Student: The target is the RCK C-terminal domain of YbjL, a putative transport protein from Escherichia coli. Its site combines helices, a short strand and nearby loops, and the binder is an antibody Fv.

The target sequence is: RGLDTDANRKVYLPVIRAYRVGPELVAWTDGKNLRELGIYRQTGCYIERIRRNGILANPDGDAVLQMGDEIALVGYPDAHARLDPSFRN

The starting design is: VH: QVQLVQSGAEVKKPGASVKVSCKGSGYTFTDGQIHWVRQAPGQRLEWIGEILPFRGYTYYNQKFKGRVTLTVDISASTAYMELSSLRSEDTAVYYCARFVFTGGSGGGYDVWGQGTLVTVSS VL: DVVMTQSPLSLPVTPGEPASISCRSSQSLLNFLGLQLLNWYLQKPGQSPQLLIYGASNRFSGVPDRFSGSGSGTDFTLKISRVEAEDVGVYYCMQDYGEPLTFGQGTKVEIK

This is the structural model for those sequences.
Amino acid sequence: RGLDTDANRKVYLPVIRAYRVGPELVAWTDGKNLRELGIYRQTGCYIERIRRNGILANPDGDAVLQMGDEIALVGYPDAHARLDPSFRN
Amino acid sequence: QVQLVQSGAEVKKPGASVKVSCKGSGYTFTDGQIHWVRQAPGQRLEWIGEILPFRGYTYYNQKFKGRVTLTVDISASTAYMELSSLRSEDTAVYYCARFVFTGGSGGGYDVWGQGTLVTVSS
Amino acid sequence: DVVMTQSPLSLPVTPGEPASISCRSSQSLLNFLGLQLLNWYLQKPGQSPQLLIYGASNRFSGVPDRFSGSGSGTDFTLKISRVEAEDVGVYYCMQDYGEPLTFGQGTKVEIK
């Protein structure tokens, strides 16, 4: 009643950021496609789009990330902060 | 209060299809994923698949590929699971659950629907 | 598929005493970010499962501190420091590392 436990919850909005796929992420994928990887379960972010050599590609379950891909990730700020070293390396 | 409310129990004959709904309330429906998990009587939980409502991206357990379709209607805050070519071994309670990255240190099913019993019998 | 093996499968306990449940995965659940992608759930009689532990060791909001998770790689443990009557039910570990997501067999905790 006098405790407002819901007031401790902030309204969180995910943000979209663009990343370039680097060597650590590629190594981790080991050639697996997005379906096999479960990117959201692994990172807290999901891929909204992939751009490869200037061409926009649909990130369906069969897509395989490649070195140098530009990806748009949607996720909360703390999820993005965890990813930054892995992508920009 | 965050809730997932599922449609009612279904009785089906072998070969039919069933479509179970899962309506979310109390949160922005595009936050997180909706997963579907079933539990046959006396058995462990079994993952069916997942859908990311924001874009409708789906990933399925290969055991069910070709028989299961997951969809969402964002305007109705509702996810659907349709399972076709039903067999007696598909008799189970079917759950929807929201998968979120909880606390930034991993994810989990923080909200579950109440379950929908699907009975497949001749 | 990643096989999840729980031990014991049945665990009769006396209220007030500790309980410990083991979960072993057939491969490491450590991802490239250093997260251990292992969850624990409790399914009380007649209810949907509820999340207890995520990331192997993080208590979900509202879960009493008598529950703790530990472990890494392939070996994980859920401990209940003092079992209460409300803790009865079936406990499941789940890996969310790889497709398909898989659960352990369950450990039925009941009052003896």

How should I read the comparisons?

Tutor: Every structure and binding outcome here is computed, and none is measured. Binder residues carry HC for the heavy chain or LC for the light chain, and all others are the target's. Numbering runs sequentially along each chain rather than following an antibody scheme. Each design is built on the running best, initially the starting design, and compared with it.

Student: What does HC Tyr57Asn do?

Tutor: This CDR-H2 tyrosine only grazes target Pro59. Predicted affinity is lower with asparagine. No reliable pose emerges, so the cause is uncertain, but the ring may matter more than its faint contact suggests.

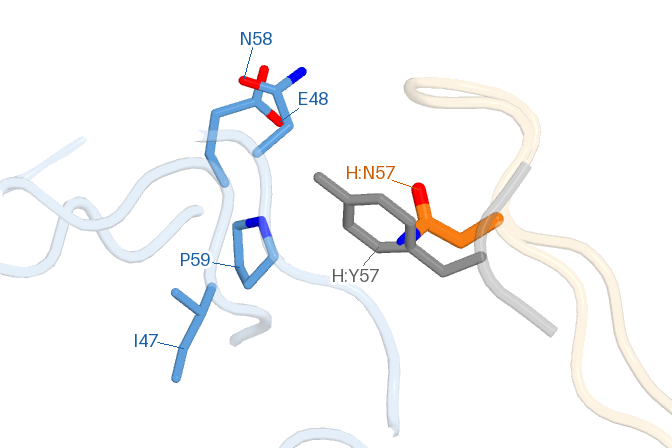
HC Tyr57Asn beside target Ile47, Glu48, Asn58 and Pro59, with the old side chain gray, the new one orange and target residues blue. In every panel, a dashed line is a polar contact in that particular model; some don't hold up in repeat predictions, and the text doesn't count them.

Student: And LC Asn31Leu, in CDR-L1?

Tutor: The asparagine hydrogen-bonds to the backbone and side chain of target Gln42. Replacing it is predicted to be damaging. The binder's placement becomes uncertain, plausibly because a leucine side chain cannot form those bonds.

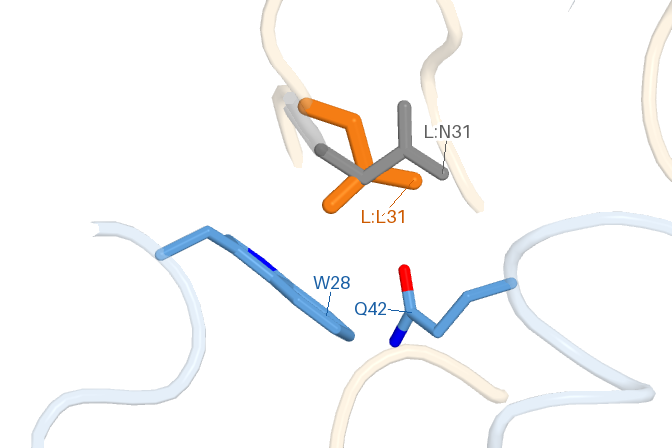
LC Asn31Leu, overlaid on the earlier design's pose, with target Trp28 and Gln42.

Student: What about LC Leu37Phe in the same loop?

Tutor: The leucine lightly brushes target Arg41 and Gln42. The calculation disfavors phenylalanine and gives no dependable pose. The larger, rigid ring may crowd this spot.

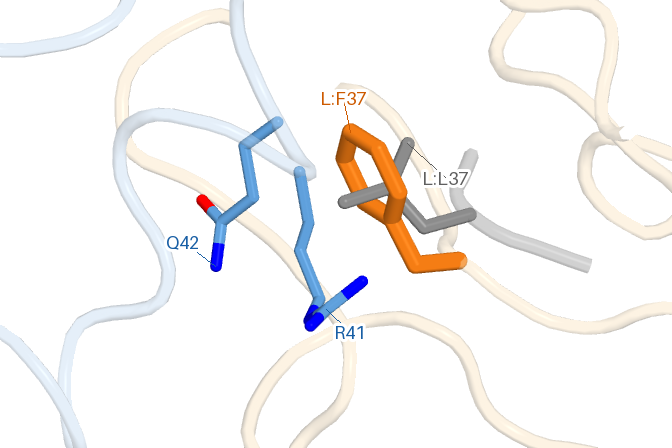
LC Leu37Phe near target Arg41 and Gln42.

Student: Suppose HC Phe54Trp comes with HC Phe99Asp.

Tutor: HC Phe54 in CDR-H2 rests against target Tyr46 and Glu48, and HC Phe99 in CDR-H3 against Tyr40 and Arg41. Predicted binding is reduced, and the complex cannot be modelled with confidence. Tryptophan may be too bulky, or aspartate may sacrifice useful aromatic packing, but their effects cannot be separated.

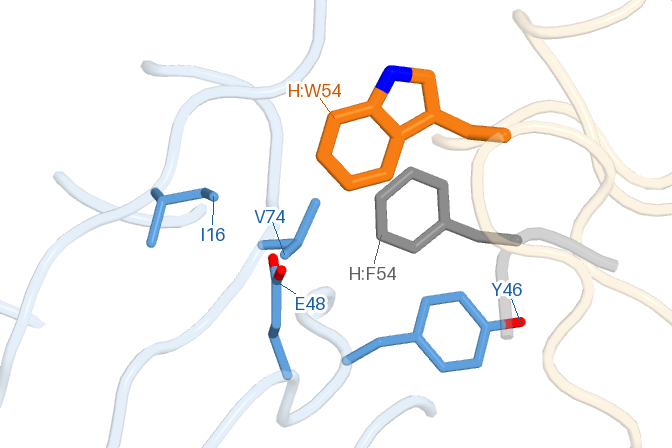
HC Phe54Trp among target Ile16, Tyr46, Glu48 and Val74.

Student: How does HC Tyr57His fare?

Tutor: This again replaces the tyrosine at the edge of target Pro59. Predicted affinity is lower, with no trustworthy pose. Histidine and asparagine are both smaller and polar, so tyrosine's reach and broad ring may be what suit this position.

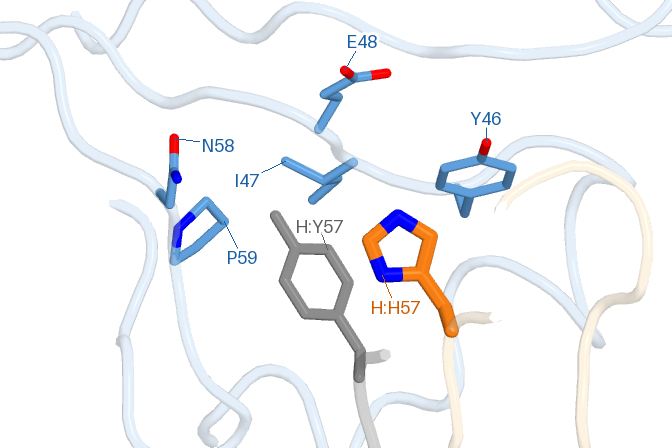
HC Tyr57His with target Tyr46, Ile47, Glu48, Asn58 and Pro59.

Student: What happens with HC Glu50Trp plus HC Gly104Trp?

Tutor: HC Glu50 in CDR-H2 forms a salt bridge with target Arg41, and the backbone of HC Gly104 in CDR-H3 hydrogen-bonds to Arg82. The pair is predicted to be damaging, so the starting design remains the running best. No pose is convincing. The missing charge or the bulk of either tryptophan could be responsible.

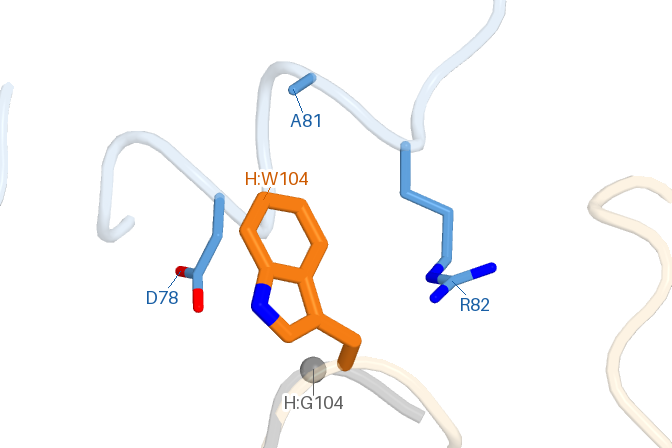
HC Gly104Trp near target Asp78, Ala81 and Arg82.

Student: And LC Glu99Thr, in CDR-L3?

Tutor: The glutamate has only glancing contact with target Glu36 and Arg41. Predicted affinity is higher with threonine, and this becomes the running best. Threonine lightly meets the same residues and Arg35, while HC Phe54 no longer rests on Glu48. Removing a negative charge near target Glu36 may relieve repulsion.

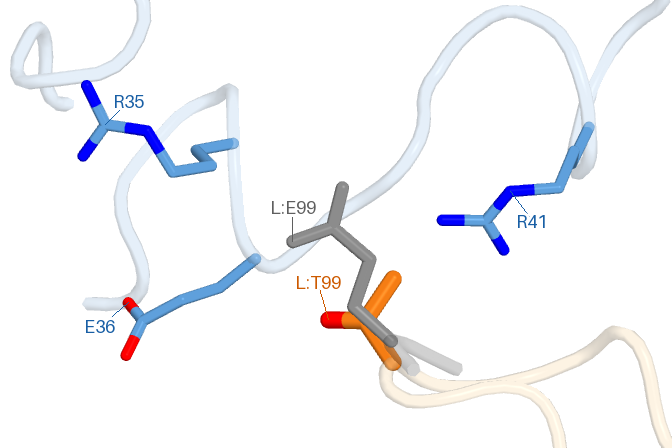
LC Glu99Thr with target Arg35, Glu36 and Arg41.

Student: What does HC Thr102Pro do in CDR-H3?

Tutor: The threonine just reaches target Arg82. Proline is favored by the calculation and is carried forward. It skims target Thr5 instead, while HC Tyr59 gains packing against Glu36 and HC Phe101 loses it against Gln42. These contacts do not clearly explain the gain. Proline restricts the backbone and may steady the loop.

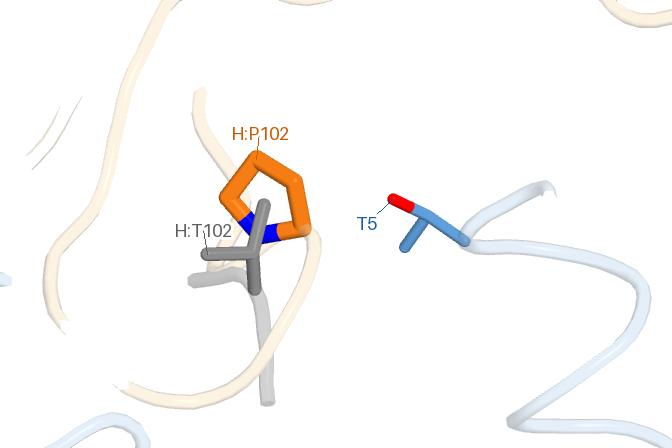
HC Thr102Pro beside target Thr5.

Student: How about HC Ser105Gly together with LC Asp96Pro?

Tutor: HC Ser105 in CDR-H3 grazes target Arg82, and LC Asp96 in CDR-L3 hydrogen-bonds to Arg41 through its backbone. Predicted binding is improved, so both mutations join the running best. The new residues keep those same contacts, which leaves the gain unexplained. Either might help its loop adopt a suitable shape.

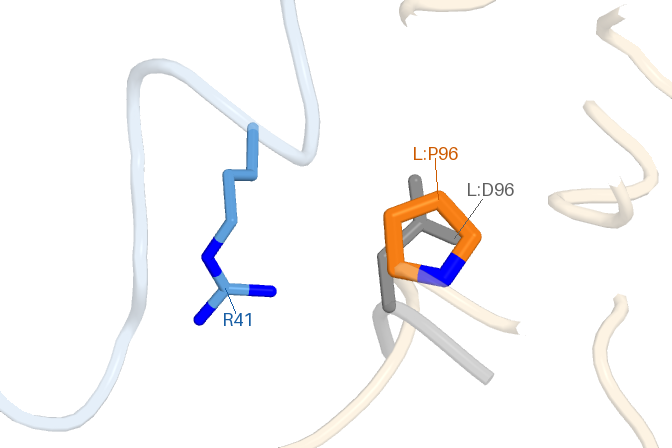
LC Asp96Pro beside target Arg41.

Student: What follows from HC Tyr59Leu with HC Phe99Ile?

Tutor: HC Tyr59 in CDR-H2 lies against target Arg35, and HC Phe99 against Tyr40 and Arg41. Predicted affinity is much lower, and neither mutation is kept. HC Leu59 contacts Arg35 and Glu36, while HC Ile99 holds Tyr40 but loses Arg41.

Elsewhere, HC Leu52 and HC Phe101 gain packing against Tyr40, and LC Thr99 gains a hydrogen bond to Arg41. However, HC Asp31 loses a salt bridge to Arg9, LC Asn31 its bond to the Gln42 backbone, and LC Leu33 its contact with Thr43. Flat aromatic rings often pair well with arginine, so removing one or both may unsettle the wider interface.

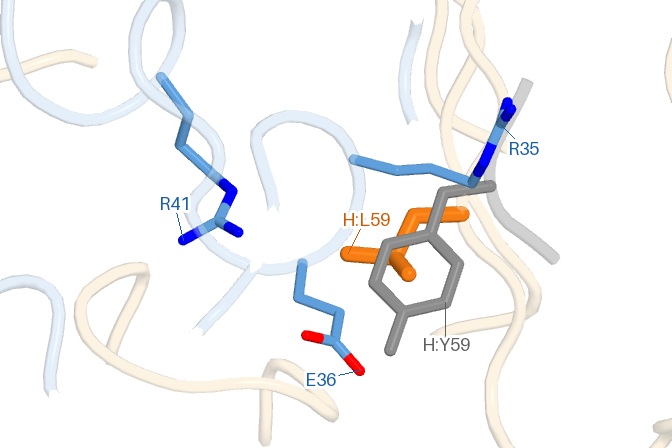
HC Tyr59Leu with target Arg35, Glu36 and Arg41.

Student: And LC Leu101Pro?

Tutor: This CDR-L3 leucine sits against target Arg41. Proline is predicted to be advantageous and enters the running best. It keeps that contact, while the LC Gly98 backbone gains a hydrogen bond to Arg41, LC Tyr97 gains one to Trp28, and HC Phe101 meets Arg82. Proline may shape the loop so that its neighbors fit better.

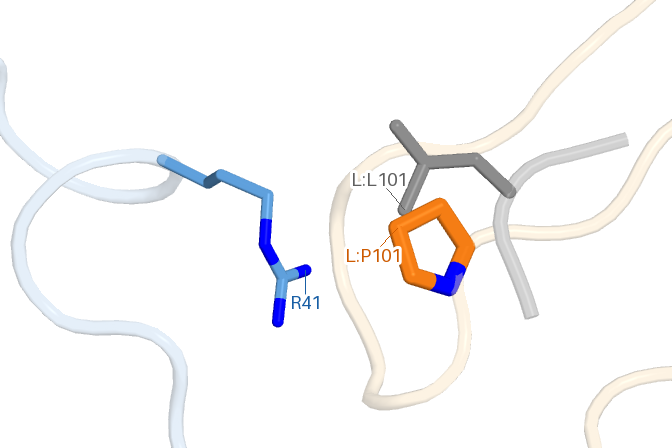
LC Leu101Pro next to target Arg41.

Student: What about HC Phe54Ala and HC Arg55Lys, both in CDR-H2?

Tutor: Both old residues touch target Tyr46, and the arginine forms a salt bridge with Glu48. The calculation favors the pair, making this the running best. HC Ala54 and HC Lys55 still contact Tyr46, and the lysine keeps the salt bridge while also packing against Glu48. The HC Gly104 backbone regains its bond to Arg82. Less bulk may let the loop settle against the strand, though neither mutation can be credited alone.

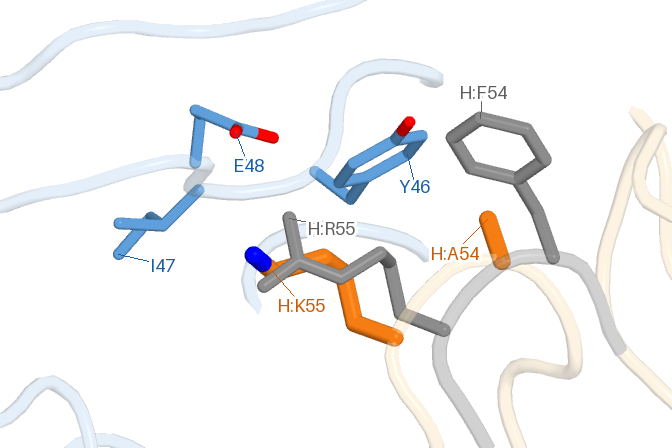
HC Arg55Lys and HC Phe54Ala with target Tyr46, Ile47 and Glu48.

Student: What is the effect of HC Asp31Ala, in CDR-H1?

Tutor: The aspartate lies against target Arg9, forms a salt bridge with it, and hydrogen-bonds to Tyr76. Predicted binding is essentially unchanged, and the running best keeps aspartate. Alanine makes no lasting target contact, and HC Lys55 loses its packing against Glu48. The aspartate's polar bonds may only just repay the cost of shedding water.

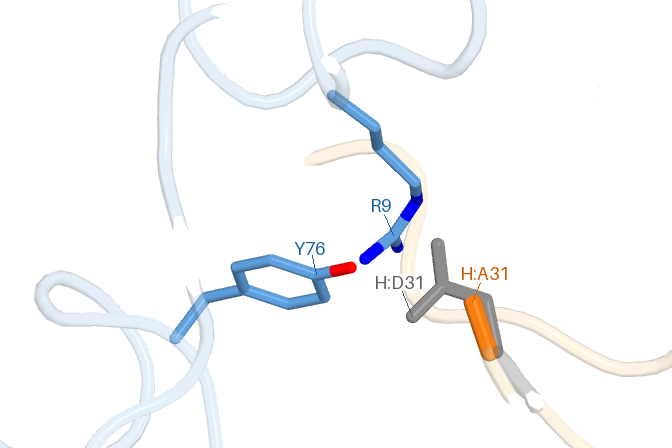
HC Asp31Ala near target Arg9 and Tyr76.

Student: Suppose HC Glu50Lys is combined with LC Tyr97Thr.

Tutor: HC Glu50 presses against target Arg41 and forms a salt bridge with it. LC Tyr97 in CDR-L3 rests against Gln42 and bonds to it through the loop's backbone. This design is strongly disfavored by the calculation and is set aside. It has no reliable pose. Repulsion between the lysine and target Arg41 is a likely cause, although losing the tyrosine ring may contribute.

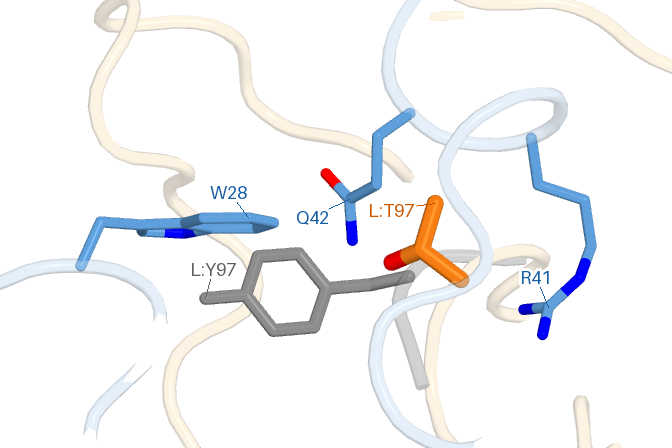
LC Tyr97Thr, overlaid on the earlier design's pose, with target Trp28, Arg41 and Gln42.

Student: How do HC Lys55Leu and HC Arg98Gln fare together?

Tutor: HC Lys55 contacts target Tyr46 and Glu48, pairing with the latter's charge. HC Arg98 in CDR-H3 sits near Arg9, which is also positive. Predicted binding is greatly reduced, so the running best stands. The pose shifts, HC Leu55 retains only Tyr46, HC Gln98 brushes Arg9, and HC Tyr57 loses a hydrogen bond to the Ile47 backbone. Losing the salt bridge may outweigh any relief of repulsion, but HC Arg98 could also support its own loop.

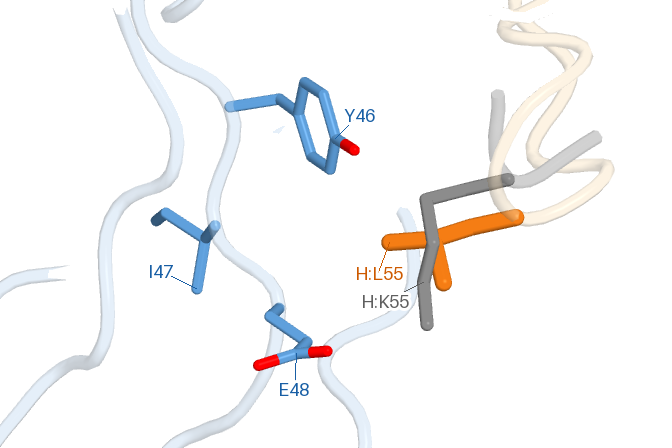
HC Lys55Leu with target Tyr46, Ile47 and Glu48.

Student: And LC Tyr97Phe?

Tutor: The tyrosine has its packing and backbone hydrogen bond with target Gln42. Phenylalanine is predicted to be tolerated, with no clear gain, so tyrosine stays. The backbone bond survives without the packing, LC Phe32 gains contact with target Phe87, and HC Lys55 loses packing against Glu48. The hydroxyl appears dispensable.

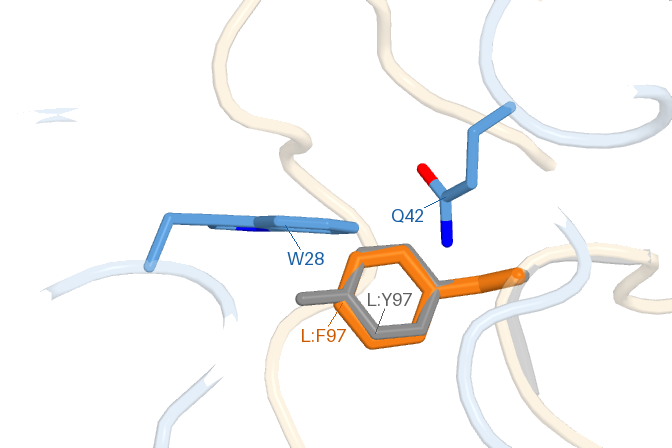
LC Tyr97Phe beside target Trp28 and Gln42.

Student: Which design is best overall?

Tutor: It is the one carrying HC Phe54Ala, HC Arg55Lys, HC Thr102Pro, HC Ser105Gly, LC Asp96Pro, LC Glu99Thr and LC Leu101Pro. Its predicted affinity is much higher than the starting design's, and its interface is modelled with confidence.

Its sequence is: VH: QVQLVQSGAEVKKPGASVKVSCKGSGYTFTDGQIHWVRQAPGQRLEWIGEILPAKGYTYYNQKFKGRVTLTVDISASTAYMELSSLRSEDTAVYYCARFVFPGGGGGGYDVWGQGTLVTVSS VL: DVVMTQSPLSLPVTPGEPASISCRSSQSLLNFLGLQLLNWYLQKPGQSPQLLIYGASNRFSGVPDRFSGSGSGTDFTLKISRVEAEDVGVYYCMQPYGTPPTFGQGTKVEIK

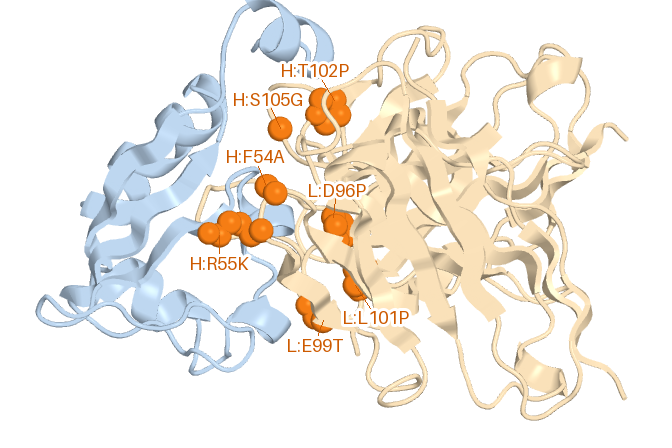
The whole final complex, with the target pale blue, the binder pale orange and side chains that differ from the start as orange spheres.

Student: So what does this target want from a binder?

Tutor: The predictions favor a close fit around target Arg41 and Gln42. Arg41 takes a negative charge at HC Glu50, aromatic packing from HC Phe99 and HC Phe101, and backbone hydrogen bonds from CDR-L3. Gln42 takes a hydrogen-bonding side chain at LC Asn31, while hydrophobic LC Phe32 and LC Leu33 cover nearby Thr43 and Leu83.

Along the target's strand, the predictions favor HC Tyr57 against Ile47 and Pro59, and positive HC Lys55 facing Glu48, with small HC Ala54 beside it. They also favor neutral LC Thr99 near Glu36, along with HC Pro102 and LC Pro101, perhaps for loop shape. The charge of HC Asp31 and the hydroxyl of LC Tyr97 seem optional.

They disfavor leucine in place of LC Asn31, a bulky ring at LC Leu37, and smaller polar replacements for HC Tyr57. Less certainly, since those mutations come in pairs, they argue against giving up the salt bridges to target Arg41 and Glu48 or the rings of HC Tyr59 and HC Phe99.